An acidic, loop-rich surface poses a chemical problem for an antibody: carboxylates give up their water reluctantly, and the nonpolar patches between them need different partners. The target here, an HTH gntR-type domain-containing protein from Actinomycetes, presented such a site, with an aspartate-rich N-terminal stretch beside short helices.

Target sequence: MDIDIDPDSSTAPFDQLRLQIIEQVRSGQLIAGTKIPTVRALAVEVGLAPNTVAKAYRELGEQGVIETRGKQGTFIASGGDPIRAGAEKAATGYVHELRKLGVSDEEILGFVQSALRGAE

Starting antibody Fv: VH: QVQLVQSGGGVVQPRRSLRLSCAASGFTPHFLFDHWVRQAPGKGLEWVAVIRYRGTKKYYADSVKGRFTVSRDNSKNTLYLQMNSLRAEDTSVYYCARYTLEEDPDTGEDVKSVTWGQGTLVTVSS VL: QPVLTQPPSASGSPGQRVTISCSGSSSNIGSSSVNWYQQLPGTAPKLLIYSNTKRPSGVPDRFSGSKSGTSASLAISGLQSEDEAVYYCAAKESSSIFARVFGGGTKLTVL

Predicted structure:
């Protein structure tokens, strides 16, 4: 696991660690079922205090990105891509709201396509 | 608490090589990276190189790229700067510096720390 | 040439307040925090301010830092003769999380 902490960033070190793990999960560098280092081992590897790593792992666990399997260690969770989960929730909400307004499924797709072109 | 003790400087002819050492005395279980910084006589500080603790990433100033190599032996807790193809403009006091994040025991927040070595003079003269 | 621009000198009388400026760009000061170093004559630099405004343990509270946009400032109030030193600002270069850049240094003279 390749983690780079910038002490001069405005982002707190535990957040830098957390976000980099999320990005490696999202990009496929860390796949579901991958075993990740212990808090102590990762703290030594990246040069952070153990409490900082523990905070990041706690938040990742609460977000469903990682899971503890007791004495076997800590692993990337099978539904551990929070960007994917958040995107699915947003898409479901969008479809639901537009159907309530009477928008057709074809128009629902069209509005997304127009928004993507505008966001470029 | 940690001291960086430097060695390896001296007078050398142009196009020759030197290796600088920076040994940490004391225990530093957690640090992010080490730098080399130089200061020409009567001039300001110039960043030279950086290496991550694990030695996986290294960056160099353009003025030394291809000539200088930073490295680290973690078993000896020692940072090195191999300086090849030395030029007169490399004449400087060379400092090593270590960046750490430590936890404030009262607040639990990360505190930045930078420890500097005492400096080593390198003179490149014909 | 130093990447960050500082005035080459500054002066003040004991008890006065002096400020030292540091100008950079969006690629360094504009995107990262600023550190300040004090270098007493004949010694290695010492960290004086980190994260724009924070003082390490042992640094008196008469030293203060600030950052606005692409510029940073070091203020020294209650100036003392022991403050006579060269002061450097430093920041990271945005093309690398490891590379650092320094100002040219400001020689402070206490009159």
């Amino acid at each position: 696991m390749d983690i780079d902490i910038d002490p001069d960033s405005s982002t707190a070190p535990f957040d830098q660690l957390r976000l980099q793990i999320i990005e490696q999960v999202r990009s496929g560098q860390l796949i579901a079922g991958t075993k990740i280092p212990t808090v102590r081992a990762l703290a030594v590897e990246v040069g952070l205090a153990p409490n900082t790593v523990a905070k990041a792992y706690r938040e990742l666990g609460e977000q469903g990105v990682i899971e503890t399997r007791g004495k076997q260690g800590t692993f990337i969770a099978s539904g551990g891509d929070p960007i994917r989960a958040g995107a699915e929730k947003a898409a479901t909400g969008y479809v639901h709201e537009l159907r309530k307004l009477g928008v057709s499924d074809e128009e629902i797709l069209g509005f997304v396509q127009s928004a993507l072109r505008g966001a470029e | 608490q940690v001291q960086l003790v430097q060695s390896g400087g001296g007078v050398v002819q142009p196009r020759r090589s030197l290796r600088l050492s920076c040994a940490a005395s004391g225990f530093t279980p957690h640090f992010l990276f080490d730098h080399w910084v130089r200061q020409a006589p009567g001039k300001g500080l110039e960043w030279v190189a950086v290496i991550r603790y694990r030695g996986t990433k290294k960056y160099y100033a353009d003025s030394v790229k291809g000539r200088f190599t930073v490295s680290r032996d973690n078993s000896k807790n020692t940072l090195y700067l191999q300086m090849n193809s030395l030029r007169a403009e490399d004449t400087s006091v060379y400092y090593c510096a270590r960046y750490t994040l430590e936890e404030d025991p009262d607040t639990g927040e990360d505190v930045k720390s930078v420890t500097w070595g005492q400096g080593t003079l390198v003179t490149v003269s014909s | 040439q130093p990447v960050l621009t500082q005035p080459p000198s500054a002066s003040g009388s004991p008890g006065q307040r002096v400020t030292i400026s540091c100008s950079g760009s969006s690629s360094n000061i504009g995107s990262s925090s600023v550190n300040w170093y004090q270098q007493l004559p004949g010694t290695a630099p010492k960290l004086l301010i980190y994260s724009n405004t924070k003082r390490p343990s042992g640094v008196p509270d008469r030293f203060s830092g600030s950052k606005s946009g692409t510029s940073a400032s070091l203020a020294i109030s209650g100036l003392q003769s022991e403050d006579e030193a060269v002061y450097y600002c430093a920041a990271k270069e945005s093309s690398s999380i490891f590379a650092r850049v320094f100002g040219g240094g400001t020689k402070l003279t206490v009159l």

All structures and binding effects here were computed; no binder was made or tested. Binder residues are marked HC (heavy chain) or LC (light chain), unmarked residues belong to the target, and numbering is sequential along each chain. Each step was compared with the baseline, the best design so far.

## Step 1: HC 30, 33 and 110

The swaps were HC histidine 30 to leucine, HC phenylalanine 33 to leucine and HC aspartate 110 to serine. The histidine lay against Ala43, Gly47, Leu48 and Pro50, hydrogen-bonding to Leu48's backbone. The phenylalanine touched Pro7, and the aspartate met Pro13 and bonded to Thr52.

Modelled with the target, this variant was seemingly a weaker binder. HC Leu30 reached only Gly47, and the Leu48 and Thr52 bonds disappeared, a plausible cost.

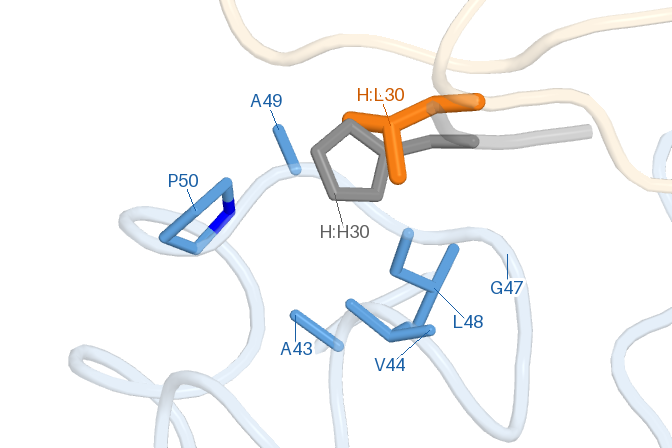
HC histidine 30 (gray) to leucine (orange), with target Ala43, Gly47, Leu48 and Pro50 in blue. Each close-up shows one of several predicted models, with close polar atoms joined by dashes; the text goes by what most predictions agree on, which may be fewer bonds.

## Step 2: HC 31

HC phenylalanine 31 to tyrosine added a hydroxyl to a ring that grazed Gly47.

With it introduced, predicted binding held steady. Tyrosine remained just as peripheral, apparently finding no partner.

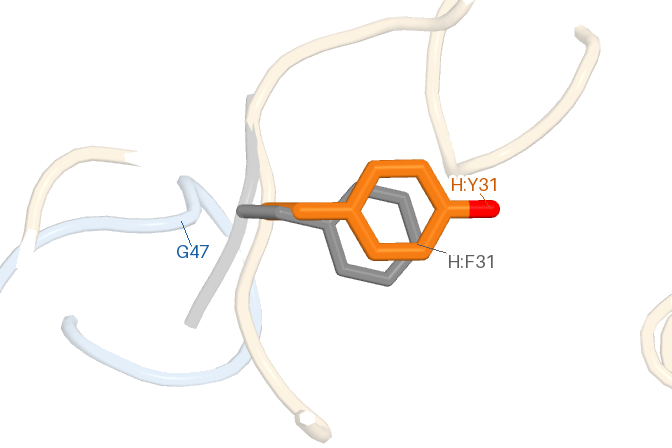
HC phenylalanine 31 to tyrosine, beside Gly47.

## Step 3: HC 32 and 52, LC 33

This step combined HC leucine 32 to phenylalanine, HC arginine 52 to glutamate and LC serine 33 to asparagine. The leucine rested on Ile5, Pro7 and Gly47. The arginine paired with Asp2 and Asp4 and bonded to Ile3's backbone, while the serine held Asp8's backbone.

Carrying these swaps, the binder formed a far weaker predicted interaction, with no reliable placement. Repulsion between glutamate and the aspartates is a likely, though unisolated, cause.

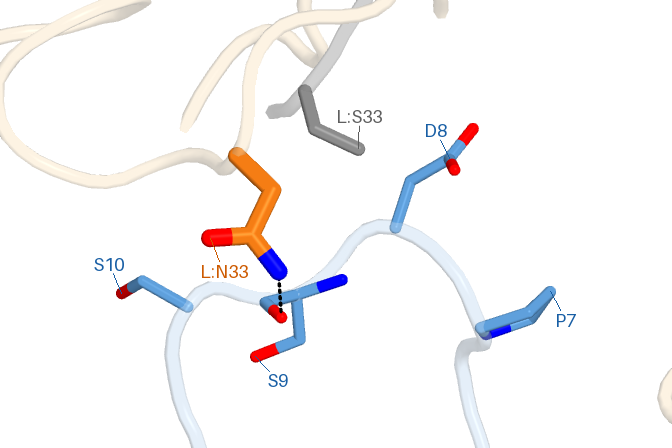
LC serine 33 to asparagine, near Pro7, Asp8, Ser9 and Ser10.

## Step 4: HC 52 and 53, LC 92

Next came HC arginine 52 to lysine, HC tyrosine 53 to histidine and LC lysine 92 to arginine. The arginine engaged Asp2, Ile3 and Asp4, the tyrosine brushed Val44 and Glu45, and the lysine paired with Asp6.

Here, computed binding got better, and all three entered the baseline. HC Lys52 kept Ile3 and Asp4, and LC Arg92 kept Asp6. HC His53 touched Val46 and bonded to the backbones of Val44 and Glu45. Helix ends expose backbone groups that may suit histidine, although the credit belongs to the set.

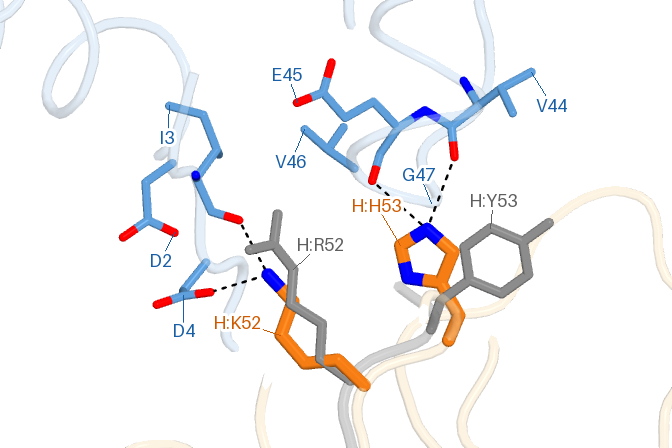
HC arginine 52 to lysine and HC tyrosine 53 to histidine, with Asp2 to Asp4 and Val44 to Gly47.

## Step 5: HC 31, 32 and 54

The swaps were HC phenylalanine 31 to tryptophan, beside Gly47; HC leucine 32 to phenylalanine, against Ile5, Pro7 and Gly47; and HC arginine 54 to tyrosine, against Glu45.

The predicted call was binding sharply down. HC Trp31 reached Val46 and Gly47, but the other new rings made no lasting contact, and HC His53 lost its Val44 bond. The added bulk may have displaced these loops.

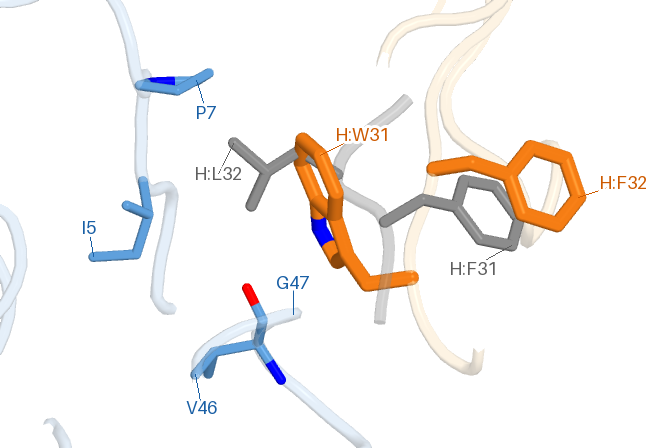
HC leucine 32 to phenylalanine and HC phenylalanine 31 to tryptophan, with Ile5, Pro7, Val46 and Gly47.

## Step 6: HC 31 and 110, LC 32

HC phenylalanine 31 to leucine accompanied HC aspartate 110 to glutamate and LC serine 32 to lysine. The old residues respectively skimmed Gly47, leaned on Pro13 and grazed Asp8.

The swaps made predicted binding far weaker. No dependable complex emerged, leaving no contacts to explain why.

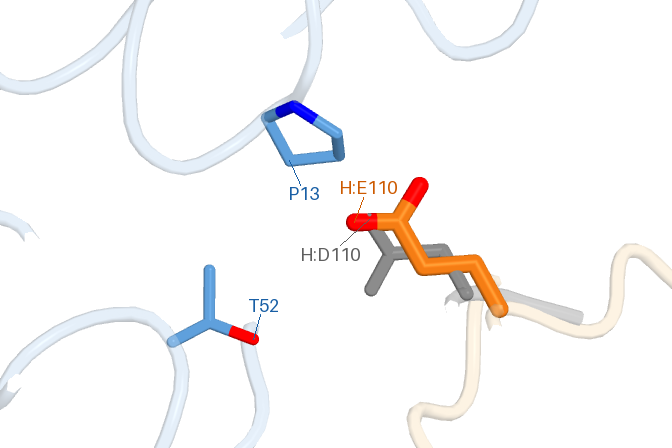
HC aspartate 110 to glutamate, near Pro13 and Thr52.

## Step 7: HC 54 and 101

HC arginine 54 to valine changed a neighbour of Glu45, and HC leucine 101 to phenylalanine changed a residue lying on Pro7 and Pro13.

The modelled variant was seemingly no different as a binder, so the baseline stayed. The ring additionally reached Leu48, while valine nearly left Glu45. Gain and loss may have cancelled.

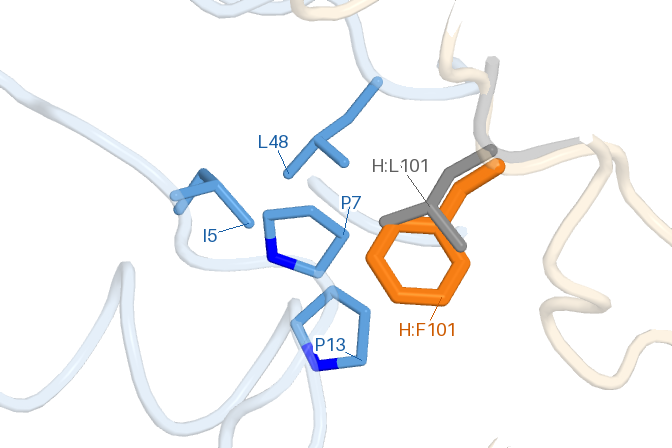
HC leucine 101 to phenylalanine, among Ile5, Pro7, Pro13 and Leu48.

## Step 8: HC 101, LC 33

HC leucine 101 to threonine came with LC serine 33 to asparagine. The leucine covered Pro7 and Pro13, and the serine bonded to Asp8's backbone and side chain.

With these introduced, the prediction was looser binding. Asparagine kept a backbone bond to Asp8 and added one to Ser9, but threonine left the target. It was probably too short and polar for the prolines.

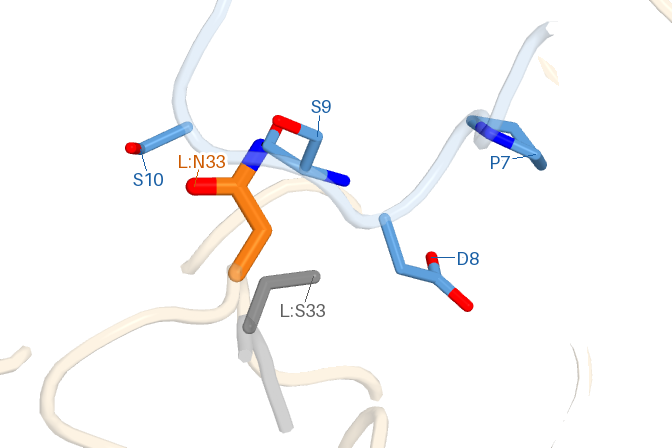
LC serine 33 to asparagine, alongside Pro7 to Ser10.

## Step 9: HC 33

HC phenylalanine 33 to glycine removed a ring resting on Pro7.

Carrying glycine, the binder formed a weaker computed interaction. The Pro7 contact vanished, and HC Lys52 shifted from Ile3 and Asp4 to Ile5's backbone. The ring probably both covered the proline and steadied its surroundings.

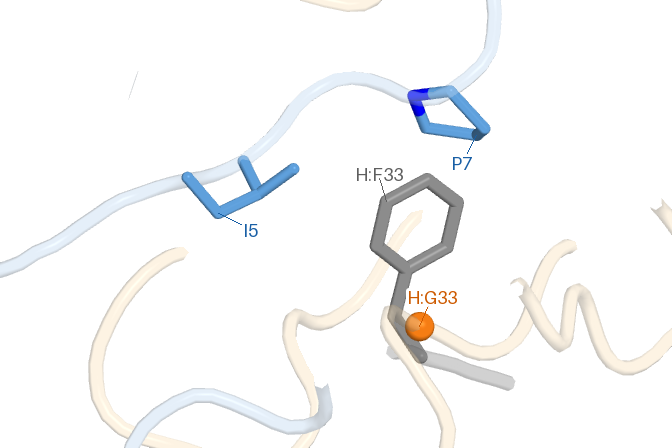
HC phenylalanine 33 to glycine, near Ile5 and Pro7.

## Step 10: HC 31 and 57

HC phenylalanine 31 to leucine, at the edge of Gly47, joined HC lysine 57 to histidine. The lysine formed salt bridges with Asp2 and Asp4.

For this pair, predicted binding got worse. Leucine stayed marginal, and histidine managed only a hydrogen bond to Asp2. Being shorter and mostly neutral, it was probably a poor substitute for lysine.

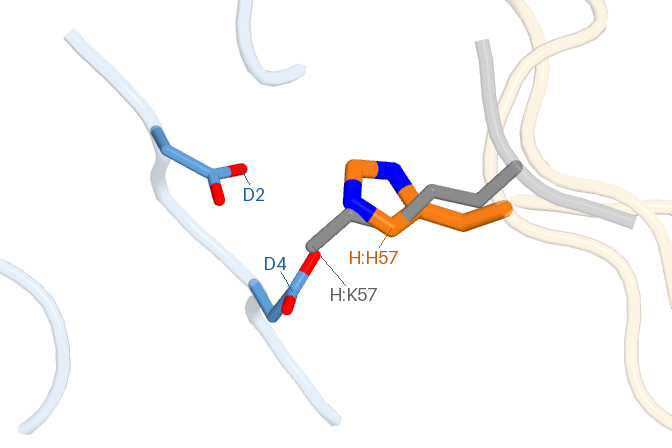
HC lysine 57 to histidine, facing Asp2 and Asp4.

## Step 11: HC 110, LC 97

The swaps were HC aspartate 110 to alanine, against Pro13, and LC isoleucine 97 to leucine, against Asp4 and Asp6.

The computed call was binding down. Both replacements kept those partners, and although LC Ser33 lost a bond to Asp8, the contacts offered no clear explanation.

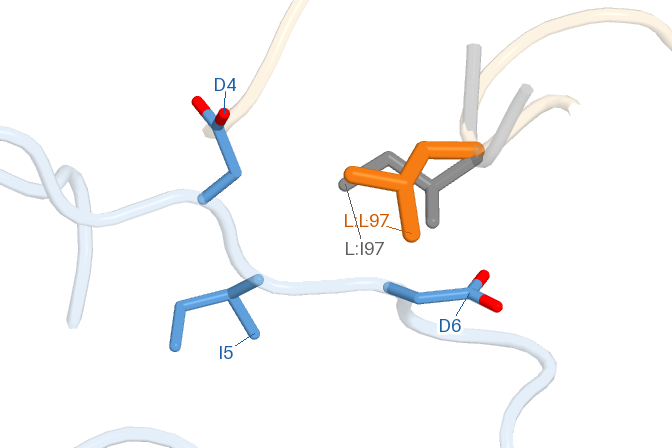
LC isoleucine 97 to leucine, beside Asp4, Ile5 and Asp6.

## Step 12: HC 112

HC lysine 112 to leucine replaced a residue that touched Pro7 and formed a salt bridge with Asp8.

This swap made predicted binding stronger and joined the baseline. Leucine kept Pro7 while giving up the bridge, and HC Glu103 gained a bond to Asn51. Burying a charge beside proline may have cost more than the bridge repaid.

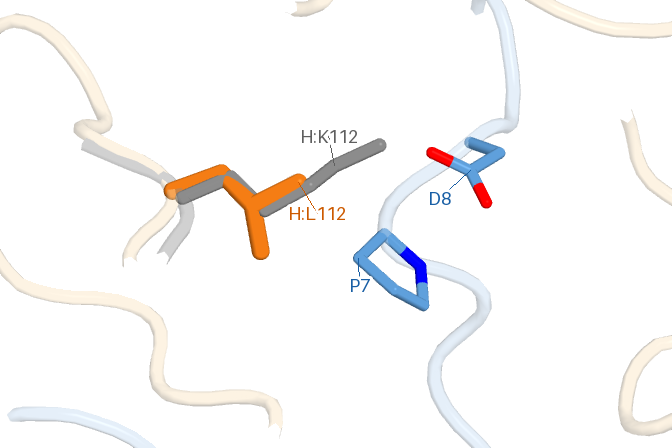
HC lysine 112 to leucine, with Pro7 and Asp8.

## Step 13: HC 30, 33 and 112

HC histidine 30 to tyrosine, against Gly47 and Leu48, came with HC phenylalanine 33 to isoleucine and HC leucine 112 to glycine, both on Pro7.

In the modelled complex, this variant was seemingly a much weaker binder. Tyrosine spread more widely, from Ala43 to Pro50, but isoleucine scarcely reached Pro7 and glycine lost it. LC Arg100 also released Asp6. Uncovering the proline probably outweighed the added surface.

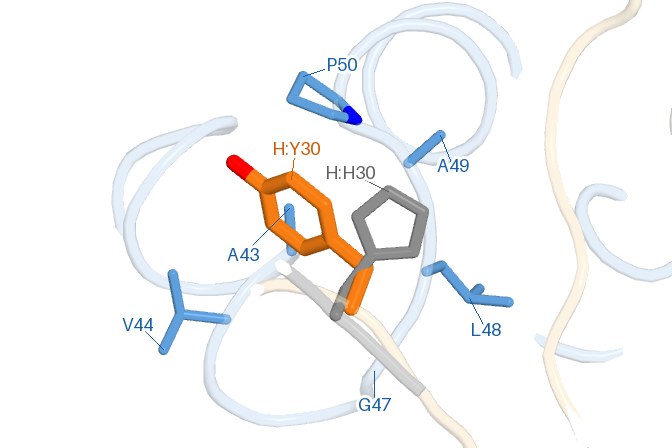
HC histidine 30 to tyrosine, with Ala43, Val44 and Gly47 to Pro50.

## Step 14: HC 103, LC 32 and 33

This step combined HC glutamate 103 to threonine, LC serine 32 to arginine and LC serine 33 to aspartate. The glutamate bonded to Asn51, LC Ser32 grazed Asp8, and LC Ser33 held Asp8's backbone.

With these introduced, predicted binding was steady, and none was kept. Threonine left Asn51, arginine only brushed Asp6, and aspartate moved to Ser9 and Ser10. New bonds to Ser10 may have offset the losses.

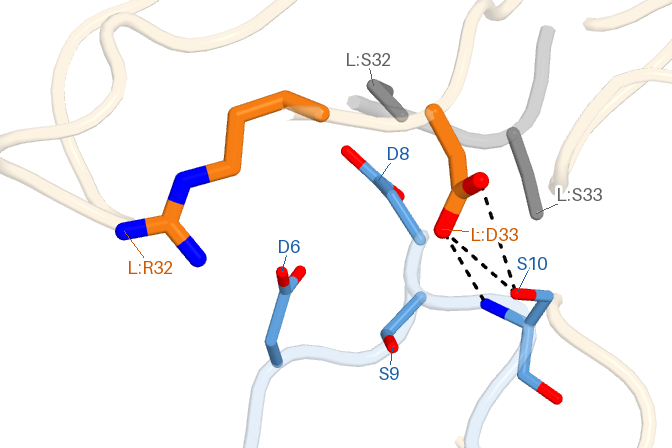
LC serine 33 to aspartate and LC serine 32 to arginine, near Asp6, Asp8, Ser9 and Ser10.

## Step 15: HC 103, LC 33

HC glutamate 103 to tyrosine, at the Asn51 contact, was paired with LC serine 33 to asparagine, along Asp8's backbone.

Carrying both, the binder formed a stronger predicted interaction and became the baseline. Tyrosine lay against Asn51 without the hydrogen bond, while asparagine held Asp8 and added Ser9's backbone. That extra bond and the removal of a negative charge may both have helped; neither swap was tried alone.

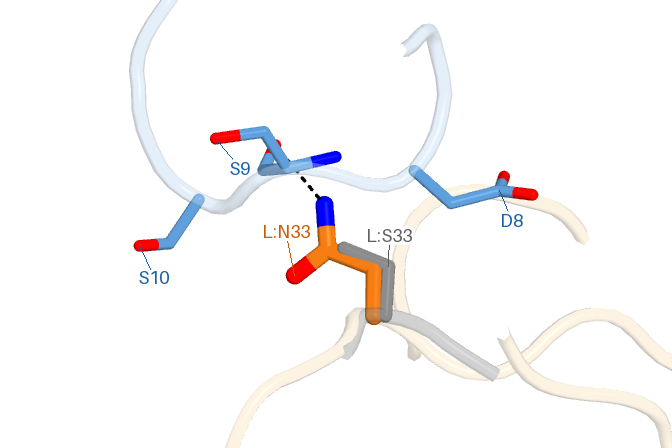
LC serine 33 to asparagine, with Asp8, Ser9 and Ser10.

## Step 16: HC 31, LC 35

HC phenylalanine 31 to methionine, bordering Gly47, accompanied LC asparagine 35 to tryptophan. The asparagine hydrogen-bonded to Asp8.

Here, computed binding got much worse, and the complex could not be placed with confidence. Tryptophan may have crowded Asp8, but that remains conjecture.

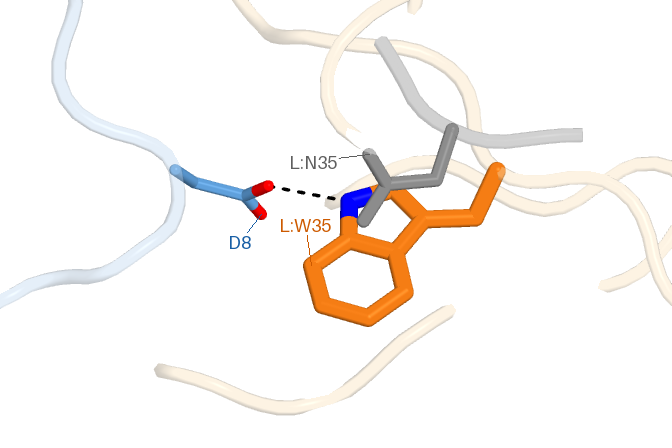
LC asparagine 35 to tryptophan, beside Asp8.

## What the target wants

The best design came from step 15 and was predicted to bind far better than the start, with a confidently modelled interface. It carried the new residues HC Lys52, HC His53, HC Tyr103, HC Leu112, LC Asn33 and LC Arg92.

Final sequence: VH: QVQLVQSGGGVVQPRRSLRLSCAASGFTPHFLFDHWVRQAPGKGLEWVAVIKHRGTKKYYADSVKGRFTVSRDNSKNTLYLQMNSLRAEDTSVYYCARYTLEYDPDTGEDVLSVTWGQGTLVTVSS VL: QPVLTQPPSASGSPGQRVTISCSGSSSNIGSSNVNWYQQLPGTAPKLLIYSNTKRPSGVPDRFSGSKSGTSASLAISGLQSEDEAVYYCAARESSSIFARVFGGGTKLTVL

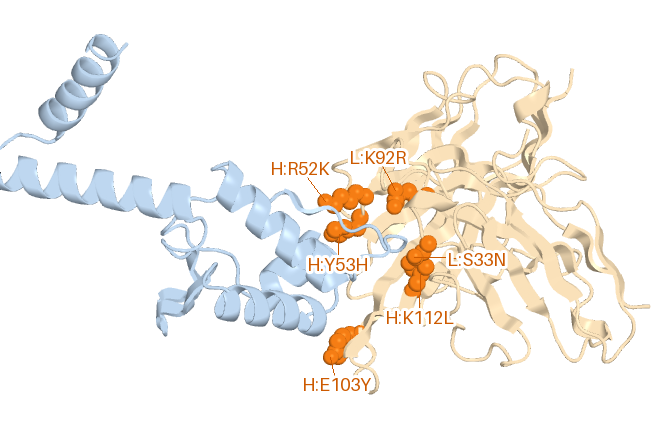
The final complex, with the target pale blue, the binder pale orange and changed side chains as orange spheres.

The predictions favored positive charge along the aspartates: HC Lys52 and HC Lys57 around Asp2 and Asp4, and LC Arg92 and LC Arg100 around Asp6 and Asp8. Pro7 was best served by substantial nonpolar side chains, namely HC Leu32, HC Phe33, HC Leu101 and HC Leu112, even at the price of a salt bridge.

Around that core, the favored design used compact polar partners: HC His53 at the helix end, LC Asn33 and LC Asn35 along Asp8 and Ser9, and HC Asp110 at Thr52. HC His30 covered the Gly47 loop, and HC Tyr103 met Asn51.

Although most swaps came in groups, the predictions argued against shrinking the residues around Pro7, removing or reversing the charges facing Asp2 and Asp4, and putting large rings at HC 32 or LC 35.